The target was bacterial 6-phosphogluconate dehydrogenase.

Target sequence: MIQTVALIGFGEVGKVVAADLPAHLTVTVFDTHATKLDMPGRATACGSAAEACRDADLVISAVTAAQTLAAAQSVLPGLKPGAWYMDLNSASPEAKVAAGRTIASATGRYVETAVMSPIEPKRLASPMLLGGPWAQDFAAVIPALGFTGAQFYSDVPGKASATKLCRSVMIKGLEALISESLLSARHYGVEDTVLESLNNLFPHPDWPGYARYMISRTLEHGTRRAEEMEEAALTVAGAGLTPWMSLATVERQAWAPDHADALKHTDLKAMLDGIRQHLNHKDAAE

Starting minibinder, 94 residues: SKERELRRLARRIQRILRRMIRVERGNPKIVRLAERALKIAYTFAANQTKQQYAVLAHAARRIARKGRGVKNREFKRLVRELMEVVRELGEVLE

Folding the sequences together gives this model.
């Protein structure tokens, strides 16, 4: 039934989707910067989102969280009545709800999609929570296009996004907390005692290795994680809580990539010392 | 009314941020921060709580900090205006 797919956004996720969709599908693409890129492979580049959507049975939005609503608005002039609109963006519940209302105003079938892992290595098979009033119907259709990790989650708009972002408070928050704790502990020479004490309450066979891993994620991905944590802060604020921890996590995650040289160290203590060596240069500049 | 004043200030913040994006369109770091702040400002306009204000004020402060090295005088003026309007917004919300 789905024969033509329009892809809005041609970044990391958009490229994976374009490459992996079944070969019999017609694929169009629009991205504000696509005119300066290599040929999009099998996909046909279009001059606007509306042009890309004109014949599309399915529109896939893979832009940024900040562009989520604008992308939905941009397709309206070309959106076929009854077209599916799969929103893969990591935006807050309020943004997803707003995008869904926008698509519904043109009789589109909006599907909130929370991608629960990095797109690599599972690509289209990545675990995804489908939300909103059309999510159950879409769950029956989308696996045939390669989205084999997509599952119906809730018919309530915003729940899939809320689930992902509330989880991120813990995951990215712990990375920020362990960074702050162990960098401080290293200054006082007490990191071994701190790690052993953590084991008493949170048993783990290799706390030094796990701590290094968590810190390394902030060094490598902190810019994108800070943006995700802003979405998490919006989610926490929407629940009526001042998002003190999420906003602090934004700062720690955004700070970390300035110290990415420390990734070269496979040992936790060497990594901590590599970061500490540069603190005066980086923090003083702010 | 309080609600009307909050909407007026939120719209002014949105205008400032859109001009920042235009003025610094060749500076992807600033554009990205301003685009994020703009989204957050729309969220505040739809749900005018102290909690949403905290996210907006935080986003504005990040623009001010990361923009310290930007030499464009129009951008510098926009940062000063942004921080003043955000401060006014917090006062009205009180």

All structures and binding outcomes described here were computed, and none was measured.

The first variant carried the binder change R36Q, which was predicted to bind worse than the starting design, the initial reference. In helix 2, R36 had rested against target E227 and E230 and formed salt bridges with E230 and E231. Glutamine still touched E230 and hydrogen-bonded to E231, but a neutral amide probably suited this acidic cluster less well. Binder K39 also lost contact with target A66.

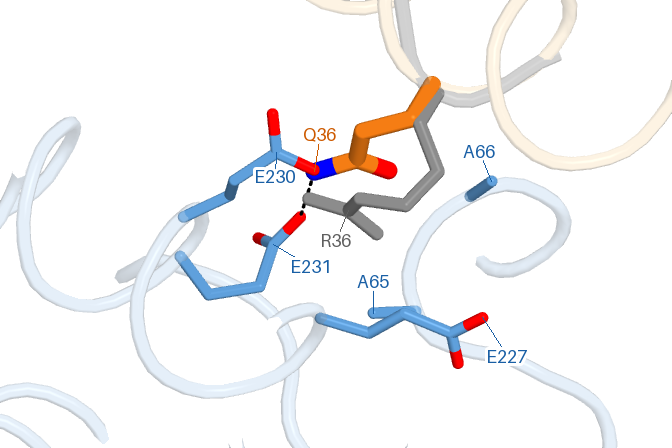
R36Q near target E227, E230 and E231, with the old side chain in gray, the new one in orange and target residues in blue. Each close-up shows one of several predicted models, with close polar atoms joined by dashes; the text counts only contacts that most of the models share.

The joint effect of R36K and H58F was a large drop in predicted binding. In helix 3, H58 had lain against target L247, V250 and E251 and made a hydrogen bond to E251, which a phenylalanine side chain cannot form. The variant could not be placed reliably on the target, so its contacts were unknown, and neither change could be blamed alone.

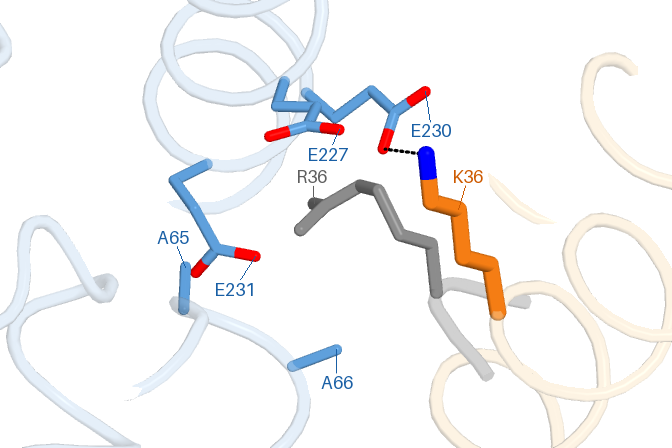
R36K with target E227, E230 and E231.

Following A59H, the target was expected to be bound far more weakly than by the reference. A59, in helix 3, had only grazed target E230, and the variant had no dependable binding orientation. The imidazole ring may have been too bulky for the space available.

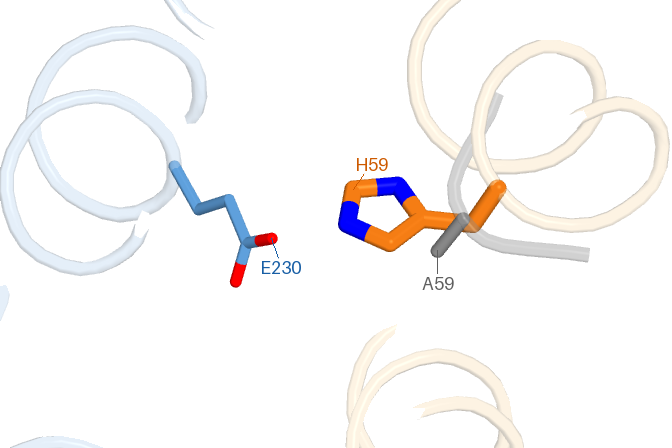
A59H with target E230.

Relative to the reference, E35I weakened the modelled association. E35, in helix 2, had made no lasting contact with the target, and isoleucine merely brushed target A66. These contacts did not explain the loss.

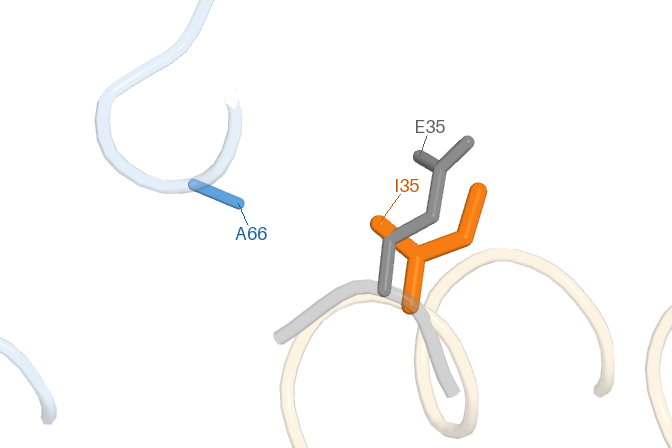
E35I near target A66.

The next variant combined R65V and K66M in helix 3, which worsened predicted binding. Valine gave up the salt bridge from R65 to target E251, and binder R62 lost its bridge to target E230. Position 66 had no steady partner before or after. The lost charge pairs were a plausible cause, although the changes were not tested separately.

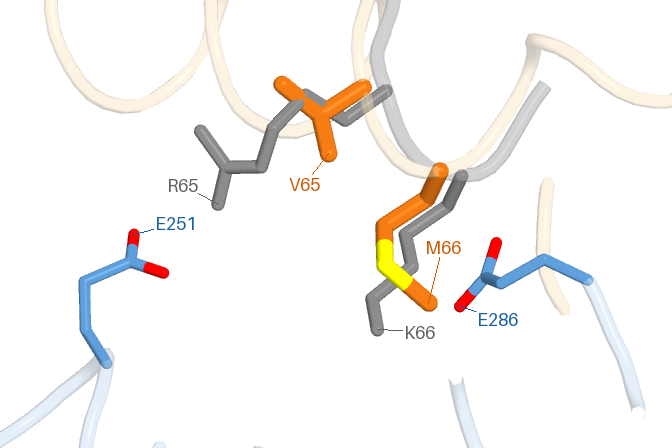
R65V and K66M with target E251 and E286.

The effect of K39H on computed binding was a large improvement. In helix 2, lysine had contacted target A66 and L234 and formed a salt bridge with E231. Histidine kept the A66 contact, left L234, and both lay against E231 and hydrogen-bonded to it. A compact polar ring may have fitted here better than a long, flexible cation. This variant became the reference.

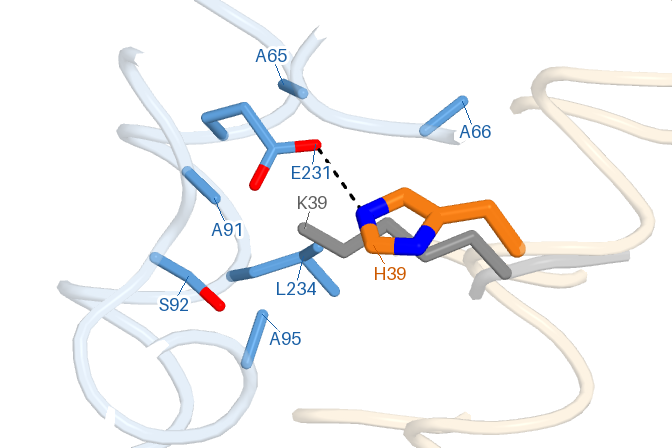
K39H among target A66, E231 and L234.

After I40L in helix 2, the target was predicted to be held far less well. Both isomers touched target L234, but with leucine, binder H39 no longer lay against target E231, nor binder Q52 against target A237. The branching of isoleucine may therefore have helped to seat the surrounding interface.

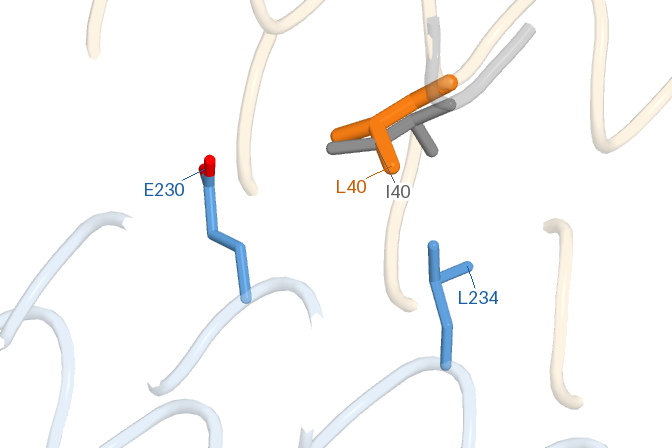
I40L beside target E230 and L234.

Compared with the reference, R32F together with A54I weakened the predicted association. In helix 2, phenylalanine preserved the contact with target E227 but not the salt bridge. In helix 3, A54 had skimmed target T242, P243 and L247, whereas isoleucine skimmed only T242 and L247. The missing charge pair may have mattered, but its share was not isolated.

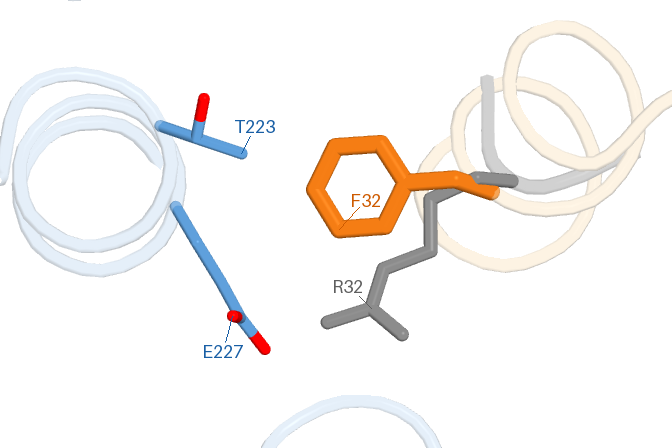
R32F near target T223 and E227.

Another variant carried R62L in helix 3, which greatly worsened modelled binding. In the reference, R62 had formed salt bridges with target E230 and E251 while resting against V250 and E251. Leucine scarcely reached either glutamate, suggesting that a shorter, nonpolar side chain could not serve this acidic site.

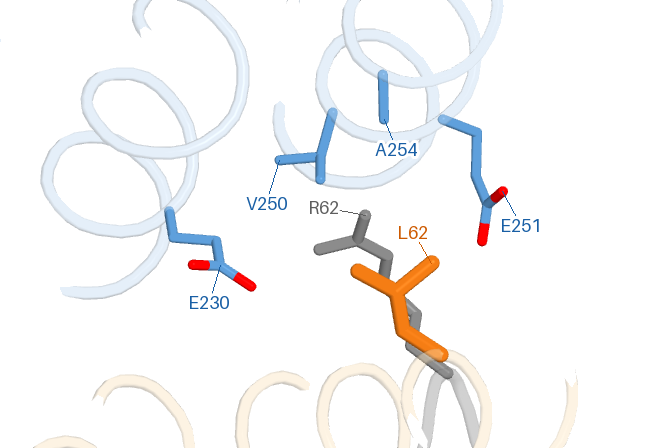
R62L with target E230, V250 and E251.

The effect of R62H was likewise a large reduction in predicted binding. Histidine retained neither salt bridge and found no stable target contact. Being shorter than arginine and mostly uncharged at neutral pH, it probably lacked both the reach and the charge for this position.

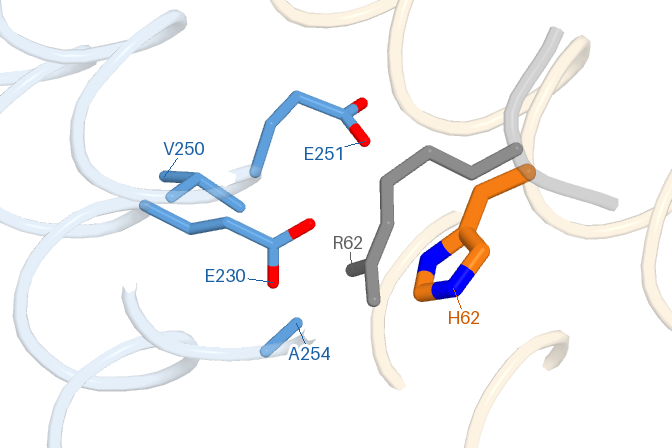
R62H with target E230, V250 and E251.

Following T43V and Q52Y, the target was expected to be bound better than by the reference. In helix 2, valine touched target L234 as threonine had. In helix 3, Q52 had contacted target A237 and hydrogen-bonded to the L234 backbone, whereas tyrosine spread across L234, A237 and G238 and hydrogen-bonded to target E94. Binder H39 ceased to lie against target E231 but kept its hydrogen bond. Better coverage of the nonpolar patch probably helped, and either change could have contributed. Both joined K39H in the new reference.

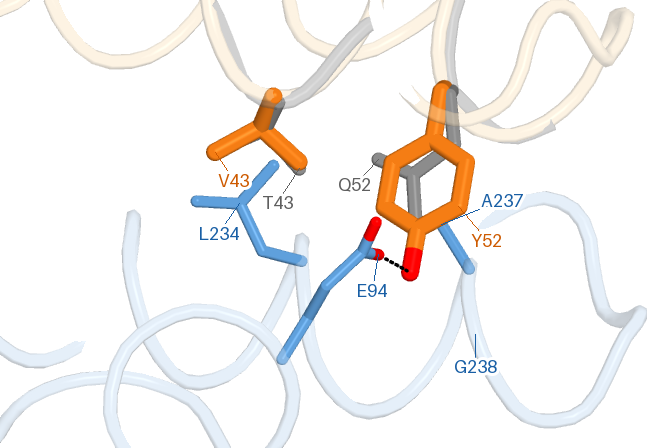
Q52Y and T43V with target E94, L234, A237 and G238.

Relative to this reference, R62Q weakened the computed association. Arginine had paired with target E230 and lain against V250 and E251, whereas glutamine only grazed E251. As with leucine and histidine, the result pointed to a need for length and positive charge, which polarity alone did not meet.

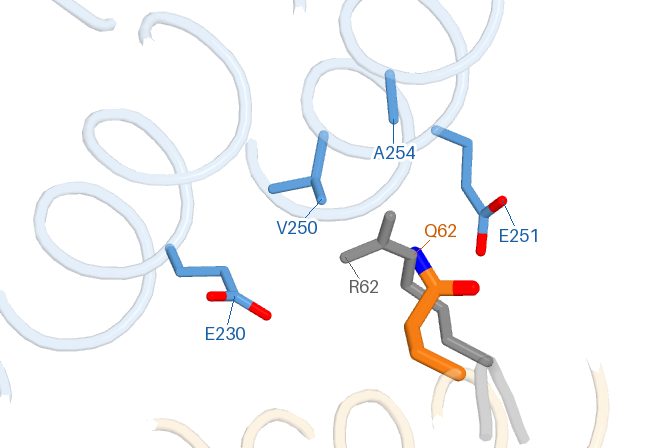
R62Q with target E230, V250 and E251.

A further variant paired R32T with V55I, which lowered predicted binding. Threonine lost the salt bridge to target E227 and hardly touched that residue. In helix 3, isoleucine kept valine's contacts with target A233 and L234 and added P243 and L247. Elsewhere, binder Y52 gained a hydrogen bond to the backbone of target G238, while binder I40 lost contact with target L234. The gains apparently did not offset the losses, and the effect of V55I alone remained unknown.

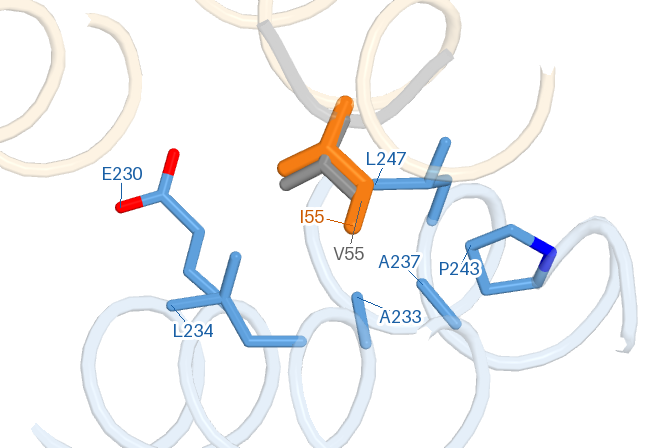
V55I among target A233, L234, P243 and L247.

The effect of Y52E was a reduction in modelled binding. Tyrosine's contacts with target L234, A237 and G238 disappeared, and its hydrogen bond to target E94 gave way to two negative charges in proximity. Lost packing and repulsion probably both contributed, even though binder H39 settled against target E231 again.

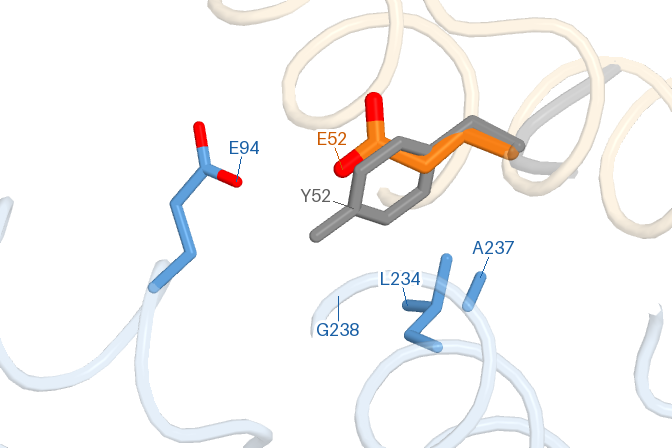
Y52E with target E94, L234, A237 and G238.

After A64Q in helix 3, the target was predicted to be bound about as well as by the reference. Neither side chain engaged the target consistently, which may explain the tolerance. Binder R62 stopped resting against target E251 at no evident cost. The change was not carried forward.

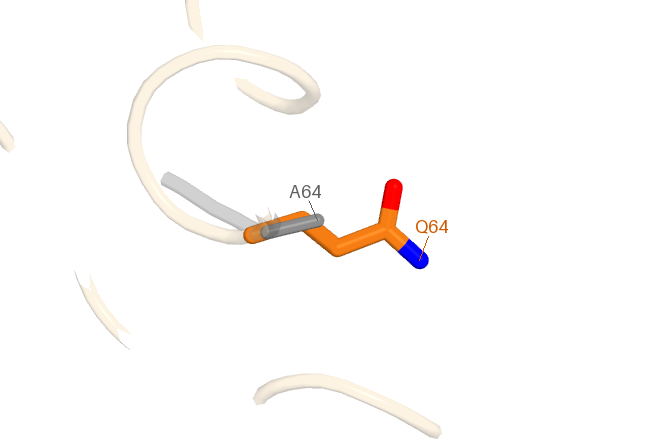
A64Q, with no target residue close enough to be drawn.

Compared with the reference, R36A weakened the predicted association. The salt bridges to target E230 and E231 and the contact with E227 were lost, leaving only glancing contacts with target A66 and E230. Together with R36Q, this suggested that the acidic cluster favored the long, charged arginine.

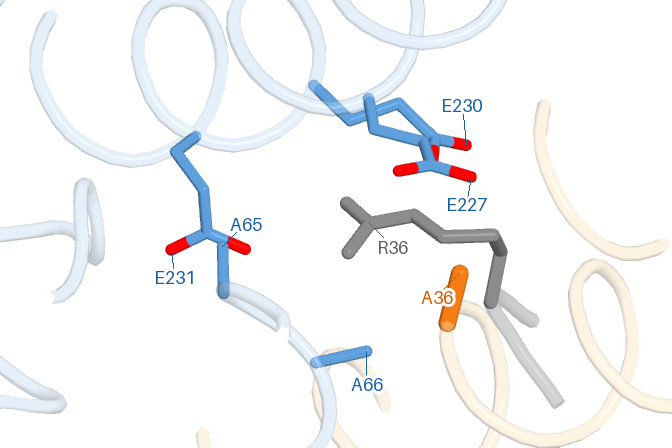
R36A near target A66, E227, E230 and E231.

The next variant carried E35D, which left predicted binding about the same. Glutamate had brushed target A66, while the shorter aspartate hydrogen-bonded to target Q67. The new bond brought no clear benefit, perhaps because it lay at the rim of the interface, and the reference was retained.

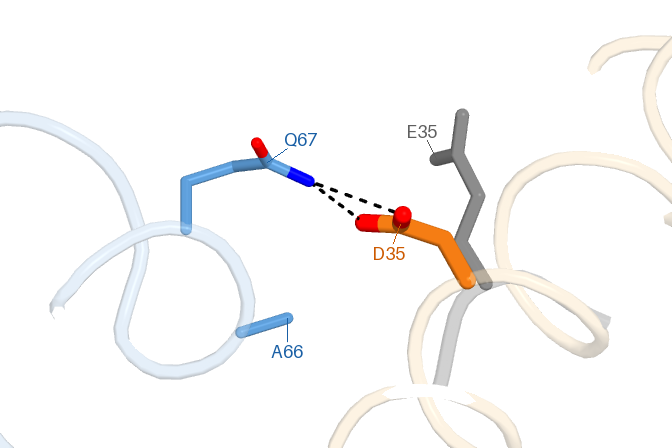
E35D beside target A66 and Q67.

The best design overall carried K39H, T43V and Q52Y. It had a confidently modelled interface and was predicted to bind far better than the starting design.

Final sequence: SKERELRRLARRIQRILRRMIRVERGNPKIVRLAERALHIAYVFAANQTKQYYAVLAHAARRIARKGRGVKNREFKRLVRELMEVVRELGEVLE

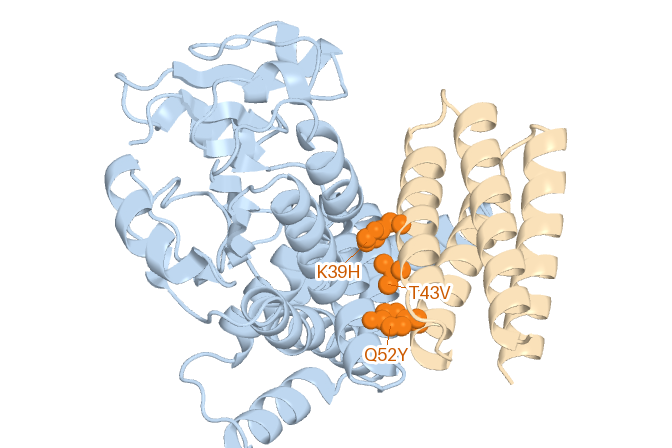
The whole final complex, with the target in pale blue, the binder in pale orange and side chains that differ from the start as orange spheres.

The predictions favored a binder that met the target's glutamates with arginines. Binder R32 paired with target E227, R36 with E230 and E231, R62 with E230, R65 with E251, and R68 with E286. The evidence was clearest at positions 36 and 62, where every single replacement tried lowered predicted binding. R32 and R65 were changed only alongside other residues, and R68 was never varied. At binder position 39, however, histidine hydrogen-bonded to target E231 was strongly preferred over a salt-bridging lysine. Binder H58 made a similar bond to target E251 while touching L247 and V250, but was not tested alone.

Around target A233, L234, A237 and G238, the predictions favored nonpolar and aromatic cover from binder I40, V43, Y52 and V55, with the tyrosine also reaching target E94. Binder Q51 extended this surface over target A237, G240 and L241. The models argued against neutral replacements for the tested arginines, an acid at position 52, histidine in place of the small A59, isoleucine at position 35, and even the conservative exchange of I40 for leucine.